# Shaping a minibinder against a peroxiredoxin

The target is a thioredoxin-dependent peroxiredoxin, an enzyme that reduces peroxides.

Target sequence: MPLIEPGRKAPAFTLKDQHGTPHRLSDYAGRDVVLFFYPKDSTPGCTTEACGFEAARARFARHKAVVLGISILDEASKAKFADKHGLTFPLLADADHAVAEKYGVWQEKSLYGRKFMGIARTTYLIGGDGTVRQRWDTVKVKTHAEDVLGTLG

The binder is a 67-residue helical miniprotein.

Starting design: GNSKEKEKELREVMKQARELHPDPESEVFKEIKSIFTEMLTLLKNGELSEDQYEEKIDFLENMMVAQ

Folding the sequences together gives this model.
């Protein structure tokens, strides 16, 4: 599946968060959604990224934007991650990577001739009308939340 | 970046990789350890650019949960 280009409809999904609460993309109609895909709960890069979004959460809310994290591990893994770092926004469990595939972020990773399928660290800004407004393919985890926030008008 | 901060991050990644792949004969774990060892050497020698570090650490974070 290719990455979703700005101007296209964001693929629909229903996923449970760290509390077992189901989230559908359509639940967020009328609000901007920052959907960030990350490889693995609790790793240093993913922690830096998620904590950055948490620190900026009130500022996202002032722009009527919600933040959703999504990764391939289960709800229990996300509950542990959220509890350890005080993350209050939903972390969505895409355990079978089906949503990652729909968004084109389930990709072949290759280094030194080693190949496997994994999550390309990617963020989508989805408008309240369900259309992708922006995509970040190259994420600098230390500044990413501020980079996304800076694009909100 | 701070070379010591990156070494701490690398060691945390290795700790998590060991937890997920406790069999020392796991091919996934052996591959992770090989990359970790190279990264640690390059980092200590000042031979790993910021972009190279970010690419390799992201690869390790993905690799530990690969199928």
């Amino acid at each position: 599946m290719p990455l979703i280009e700005p101007g296209r409809k964001a693929p629909a999904f229903t996923l449970k968060d760290q509390h077992g609460t189901p989230h559908r993309l359509s639940d967020y109609a009328g609000r901007d959604v920052v959907l960030f895909f990350y490889p693995k709960d609790s790793t240093p890069g993913c922690t830096t990224e998620a904590c950055g979004f948490e620190a900026a959460r009130a500022r996202f809310a002032r722009h009527k934007a919600v933040v959703l994290g999504i990764s391939i591990l289960d709800e229990a893994s996300k509950a542990k991650f959220a509890d350890k770092h005080g993350l209050t926004f939903p972390l969505l469990a895409d355990a079978d990577h089906a949503v990652a595939e729909k968004y084109g972020v389930w990709q072949e990773k290759s280094l030194y001739g080693r190949k496997f399928m994994g999550i390309a660290r990617t963020t989508y800004l989805i408008g309240g009308d369900g259309t992708v407004r922006q995509r970040w393919d190259t994420v600098k985890v230390k500044t990413h939340a501020e980079d996304v926030l800076g694009t909100l008008g | 970046g701070n070379s010591k901060e990156k070494e701490k991050e690398l060691r945390e990644v290795m700790k998590q990789a060991r937890e997920l792949h406790p069999d020392p004969e796991s091919e996934v774990f052996k591959e992770i350890k090989s990359i970790f060892t190279e990264m640690l050497t390059l980092l200590k020698n000042g031979e790993l650019s910021e972009d190279q570090y970010e690419e390799k650490i992201d690869f390790l974070e993905n690799m530990m949960v690969a199928q």

The site on the target includes the stretch from Pro39 to Thr48, a largely strand-forming segment from Trp106 to Arg121, and a loop carrying Lys140 and Lys142. It mixes nonpolar surfaces, such as Pro44, Leu111, Tyr112 and Phe116, with many positive charges. In the starting design, binder helix 1 lies against target Pro44, helix 2 meets Tyr112 and Arg114, and helix 3 reaches across the site.

Every structure and outcome here is predicted by computation, and none is measured. Each mutant is made from the best design so far and compared with it.

## 1. M64L

Changing binder Met64 to leucine gives a predicted gain, and this mutant becomes the best design so far. In helix 3, the methionine packs on target Lys40 and Thr43, whereas the leucine keeps only Lys40. Binder Gln16 also stops packing on Thr43, and binder Glu61 loses its hydrogen bond to it. These losses do not explain a gain, but leucine favors helices and is less flexible than methionine, so it may settle more readily against the lysine's hydrocarbon stem.

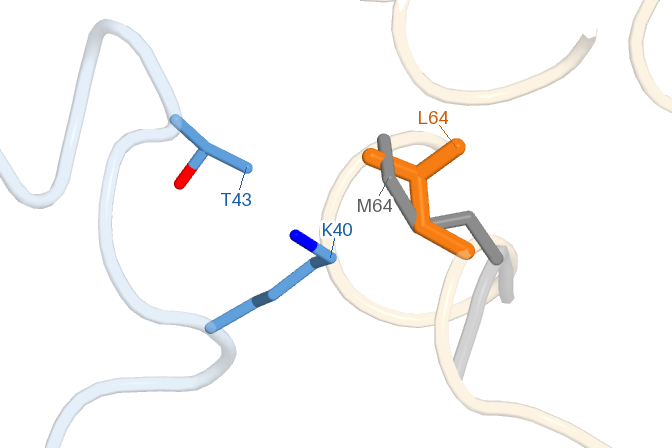
M64L beside target Lys40 and Thr43, with the old side chain gray, the new one orange and target residues blue. Only one of the repeated predictions is pictured each time, with dashes for its possible hydrogen bonds; the text follows the consensus of the predictions, so the two can differ.

## 2. Q16L

With leucine in place of binder Gln16, predicted affinity is far lower, and the change is dropped. From helix 1, the glutamine hydrogen-bonds to target Lys40 and the backbone of Ser42. The mutant has no reliably modelled complex. Leucine cannot form side-chain hydrogen bonds, so it probably leaves this polar part of the loop without a partner.

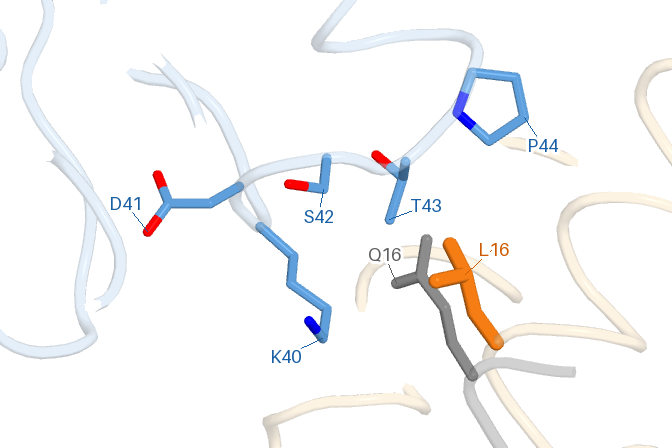
Q16L with the target stretch from Lys40 to Pro44.

## 3. E50Q

E50Q leaves predicted affinity about the same and is not kept. Binder Glu50, in helix 3, only grazes target Lys142, and the glutamine has no lasting contact with the target. So marginal a charge pairing appears to contribute little.

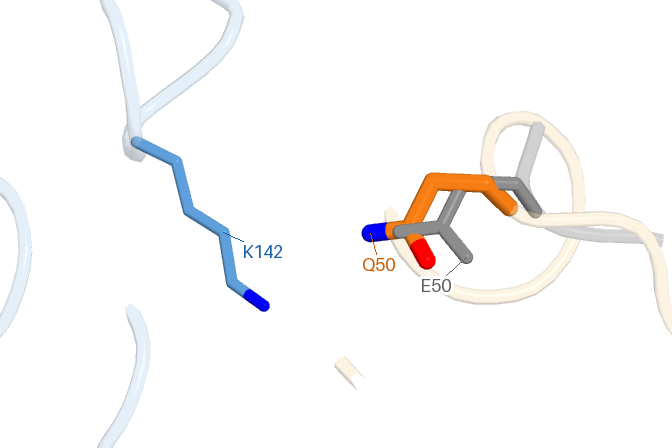
E50Q near target Lys142.

## 4. V65W

The predicted effect of V65W is strongly negative, so valine stays. Near the end of helix 3, binder Val65 packs on target Lys40, Ile72 and Leu73. With tryptophan, the binder's placement becomes uncertain. The likely reason is that the large, rigid indole ring does not fit among these neighbors.

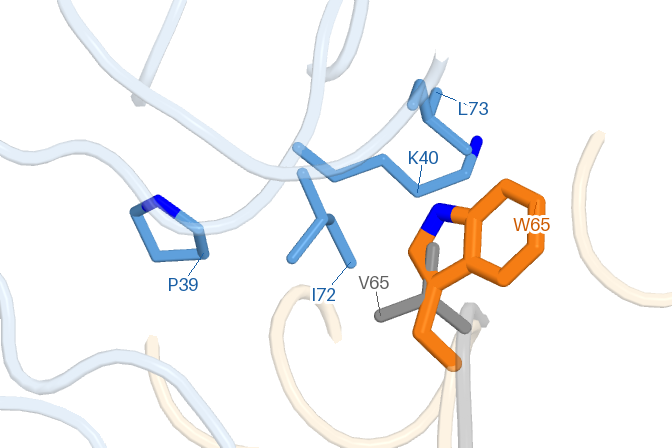
V65W among target Pro39, Lys40, Ile72 and Leu73.

## 5. L20H

Histidine at binder position 20 brings a large predicted loss and is rejected. Leu20, in helix 1, packs on target Lys40. The histidine also packs there and even adds a hydrogen bond to it, so the contacts do not account for the loss. Perhaps a polar ring suits the lysine's stem, or the binder's own fold, less well than leucine does.

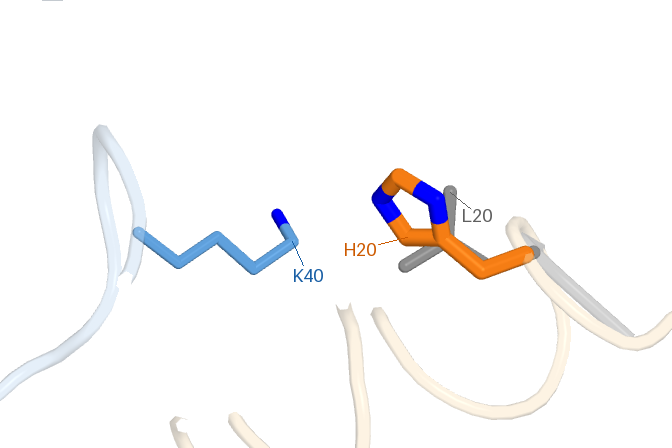
L20H beside target Lys40.

## 6. E31R

Predicted affinity is lower with E31R, and the glutamate stays. Binder Glu31, in helix 2, rests against target Arg114. The new arginine does too, but it brings two positive charges together, and binder Ile35 loses its packing on Arg114. Charge repulsion is the natural inference.

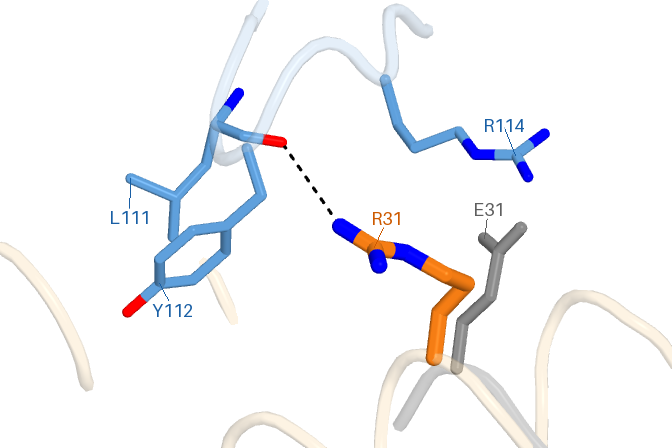
E31R with target Leu111, Tyr112 and Arg114.

## 7. V65A

For V65A the predicted effect is positive, and the change joins M64L in the best design so far. Binder Ala65 keeps the valine's contact with target Lys40 but gives up Ile72 and Leu73. Elsewhere, binder Glu31 gains a salt bridge with target Arg114, while hydrogen bonds from binder Gln16 to target Lys40 and from binder Glu38 to target Tyr112 disappear.

Together with the tryptophan mutant, this suggests that space here is tight. Alanine also suits a helix better than valine, which branches close to the backbone.

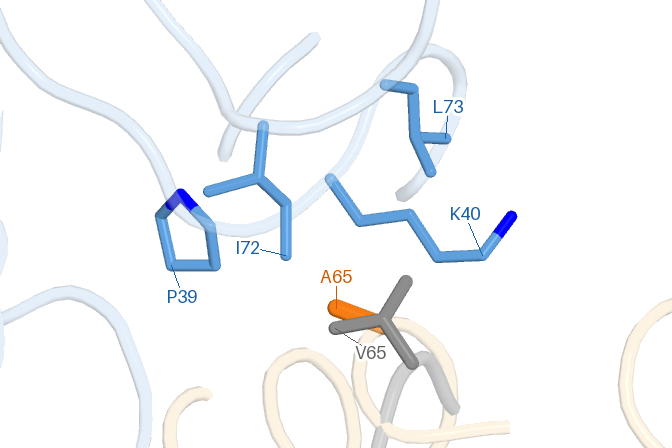
V65A among target Pro39, Lys40, Ile72 and Leu73.

## 8. L64P

L64P produces a large predicted loss, so leucine remains. Binder Leu64 packs on target Lys40, but the proline mutant yields no dependable arrangement of the two proteins. Proline lacks the backbone amide hydrogen that a helix needs, and it probably distorts the end of helix 3, where several interface residues sit.

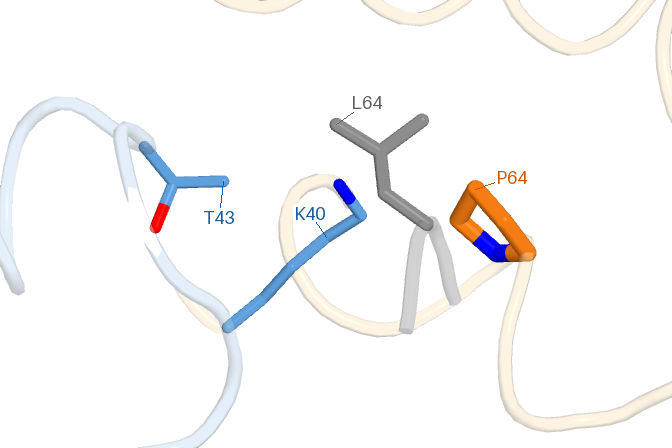
The L64P mutant laid onto the earlier design's pose, with target Lys40 and Thr43.

## 9. M63Y

Replacing binder Met63 with tyrosine has a negative predicted effect and is not carried forward. The methionine, in helix 3, packs on target Arg114 and Phe116, while the tyrosine touches only Phe116. Binder Asn62 gains contact with target Gly118, but binder Phe59 loses target Lys109. A flexible chain may follow this surface better than a rigid ring, which seems to shift its neighbors.

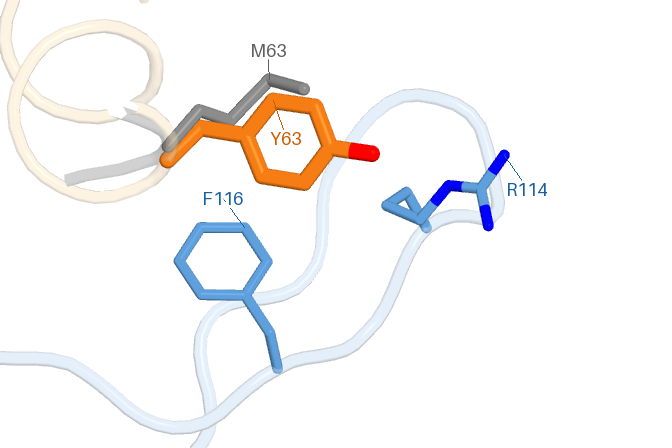
M63Y beside target Arg114 and Phe116.

## 10. A66V

Predicted affinity is higher with A66V, which becomes part of the best design so far. At the tip of helix 3, binder Ala66 touches only target Phe116, whereas valine reaches Trp106 as well. Binder Glu38 regains its hydrogen bond to target Tyr112 and binder Lys56 packs on target Leu111, though the salt bridge from binder Glu31 to target Arg114 is lost.

The two extra methyl groups plausibly cover more of the aromatic patch. Adjacent positions can thus have opposite preferences: valine to alanine is favored at 65, and the reverse at 66.

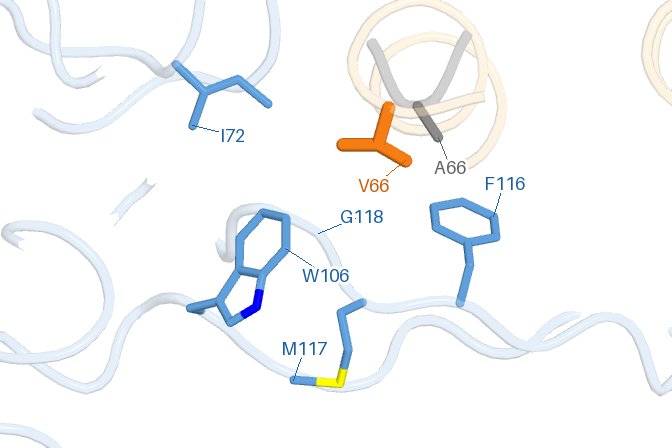
A66V with target Ile72, Trp106, Phe116, Met117 and Gly118.

## 11. T37E

T37E makes no real difference to the prediction and is set aside. Neither threonine nor glutamate at this position in binder helix 2 makes steady contact with the target. A negative charge seems to offer little without a partner in reach, even when the site is rich in positive residues.

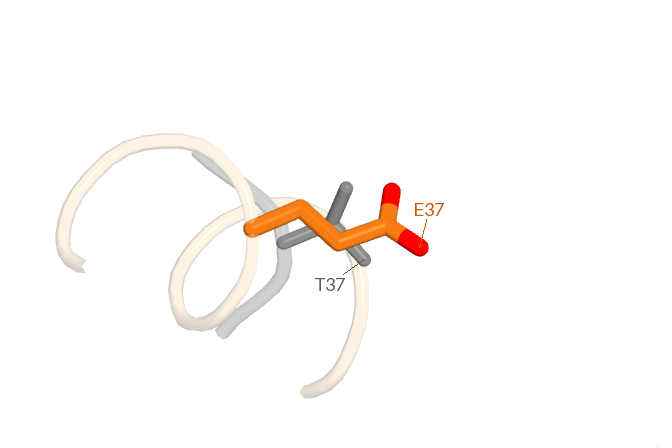
T37E, with no target residue close enough to be drawn.

## 12. E31F

The predicted effect of E31F is neutral, so Glu31 is retained. Like the glutamate, binder Phe31 packs on target Arg114, and it also reaches Tyr112. Binder Met63 and Gln67 gain contacts with Arg114 as binder Ile35 and Phe59 lose theirs, and binder Lys56 leaves target Leu111. These shifts may cancel out. Since an uncharged ring is tolerated and arginine is not, avoiding positive charge appears to matter more here than supplying negative charge.

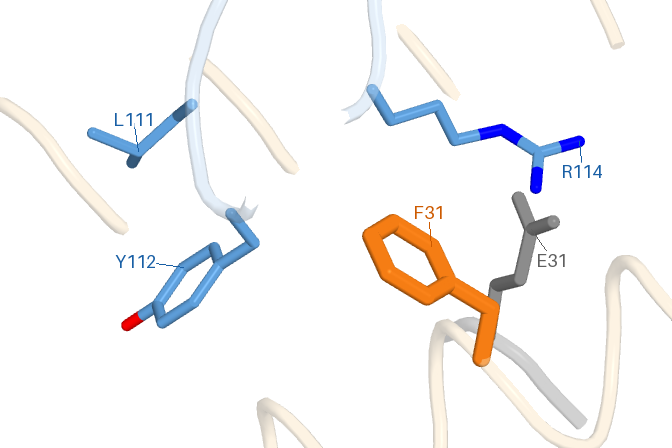
E31F with target Leu111, Tyr112 and Arg114.

## 13. F59L

Predicted affinity is much lower with F59L, and the change is discarded. From the middle of helix 3, binder Phe59 packs on target Lys109, Ser110, Leu111, Arg114 and Phe116. Leucine holds only Lys109 and Leu111. Binder Asp58 also loses its salt bridge with target Lys109, and binder Asn62 its packing there.

A salt bridge from binder Glu31 to target Arg114 and packing of binder Ile35 on target Leu111 appear, but do not compensate. The broad ring seems to anchor this region in a way that a smaller nonpolar side chain cannot.

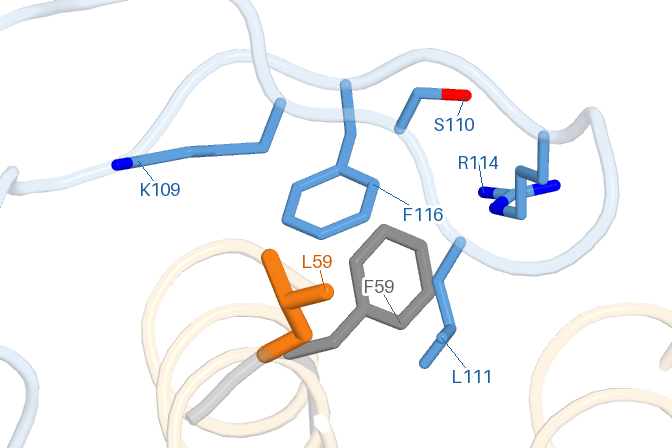
F59L among target Lys109, Ser110, Leu111, Arg114 and Phe116.

## 14. K56Y

K56Y gives neither a predicted gain nor a loss and is not adopted. Binder Lys56, in helix 3, packs on target Leu111 and hydrogen-bonds to Tyr112, while the tyrosine packs on both. Other contacts reshuffle: for example, binder Glu50 replaces binder Glu5 in a salt bridge with target Lys142, and binder Glu38 loses its hydrogen bond to Tyr112. Packing and hydrogen bonding may be roughly interchangeable at this position.

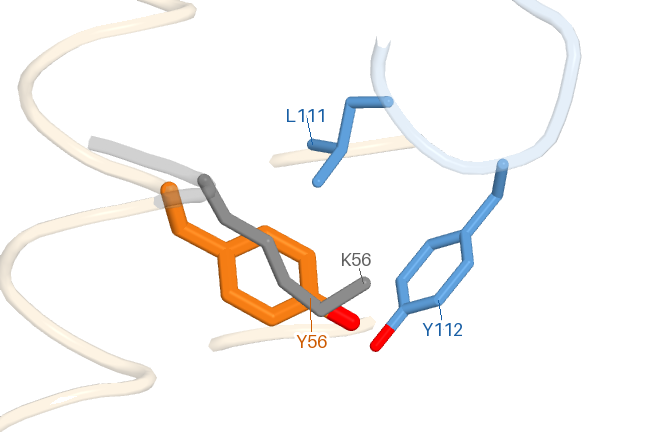
K56Y beside target Leu111 and Tyr112.

## 15. E38I

With isoleucine at binder position 38, predicted affinity is essentially unchanged, and the glutamate stays. Glu38, in helix 2, both packs on target Tyr112 and hydrogen-bonds to it. Isoleucine keeps only the packing. Binder Lys56 loses its own hydrogen bond to Tyr112, while binder Gln16 gains packing on target Thr43. The bonds to this tyrosine therefore look dispensable, perhaps because water can replace them.

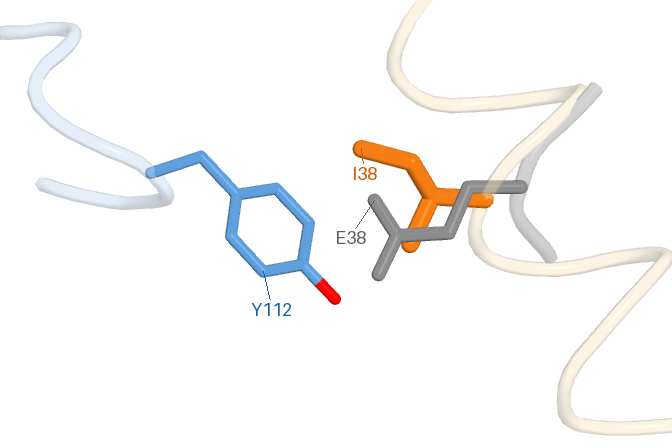
E38I beside target Tyr112.

## 16. I57M

I57M brings a predicted gain and enters the best design so far. Neither side chain at this position in binder helix 3 contacts the target steadily, so the effect is presumably indirect. One turn along the helix, binder Glu61 recovers its hydrogen bond to target Thr43. Methionine is unbranched and may let the helix sit more favorably, though the contacts do not establish this.

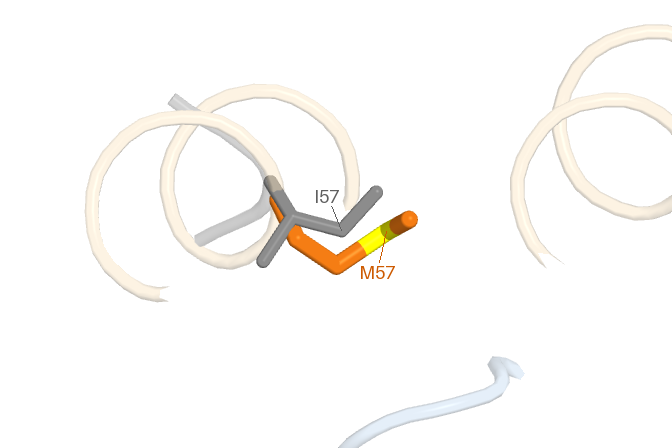
I57M, with no target residue near enough to be shown.

## 17. K56R

The prediction holds about level for K56R, so lysine remains. In the best design so far, binder Lys56 hydrogen-bonds to target Tyr112. Arginine keeps that bond and adds packing on target Leu111, as does binder Ile35. As with tyrosine here, the extra packing brings no clear benefit, suggesting a permissive position.

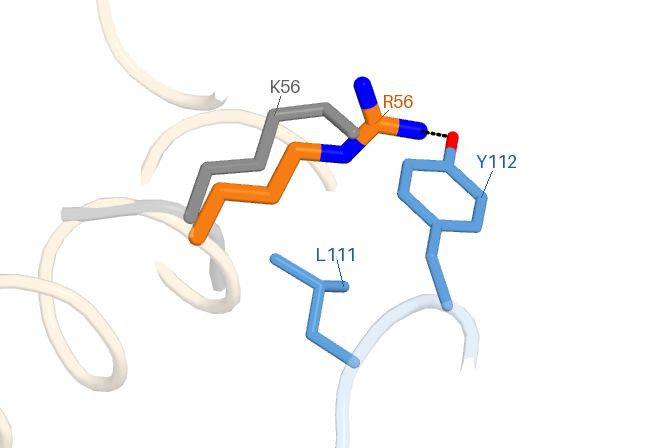
K56R beside target Leu111 and Tyr112.

## 18. E9D

E9D has no appreciable predicted effect and is left out. In binder helix 1, both Glu9 and the shorter aspartate pack on target Pro44. The charge is preserved, and this contact apparently does not need the extra length.

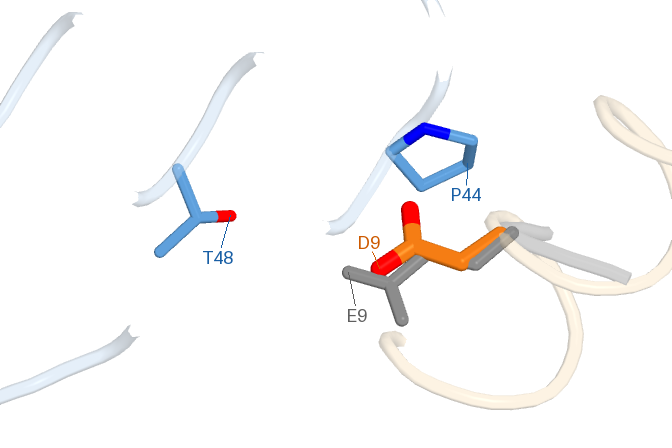
E9D near target Pro44 and Thr48.

## What the predictions favor

The best design overall carries I57M, M64L, V65A and A66V, all in helix 3. Its interface is modelled with confidence, and its predicted affinity is far higher than that of the starting design.

Final design: GNSKEKEKELREVMKQARELHPDPESEVFKEIKSIFTEMLTLLKNGELSEDQYEEKMDFLENMLAVQ

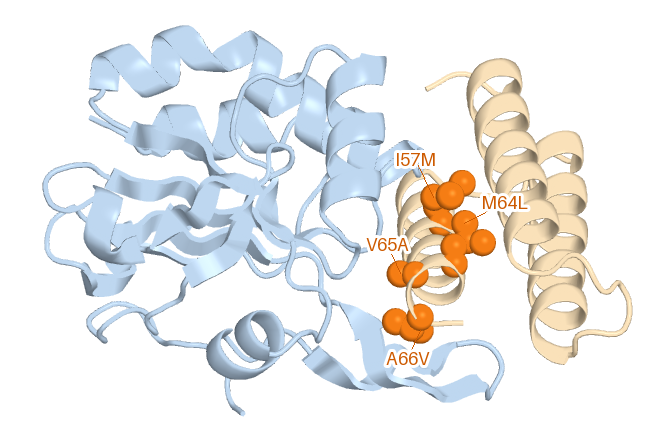
The whole final complex, with the target pale blue, the binder pale orange and side chains that differ from the start as orange spheres.

Binder helix 3 carries most of the interface. The predictions favor a broad aromatic ring at 59, against the target segment from Lys109 to Phe116, and flexible methionine at 63. Toward the helix tip, they favor leucine at 64 and small alanine at 65 against target Lys40, then valine at 66 against Trp106 and Phe116. Methionine at 57 appears to help indirectly.

Polar contacts surround this packing, and the predictions favor keeping binder Gln16 to bond with the backbone of target Ser42. Binder Asp51 pairs with target Lys140, Asp58 with Lys109 and Arg121, and Glu61 with Arg121, while binder Asn62 bonds to the backbone of target Ile119. These last four binder residues are never varied, so their individual importance remains untested.

Binder positions 9, 37, 38, 50 and 56 tolerate the changes tried, and 31 accepts glutamate or phenylalanine. The predictions argue against a positive charge facing target Arg114, a nonpolar residue at 16, histidine for leucine at 20, a smaller side chain at 59, a bulky ring at 63 or 65, and proline within helix 3.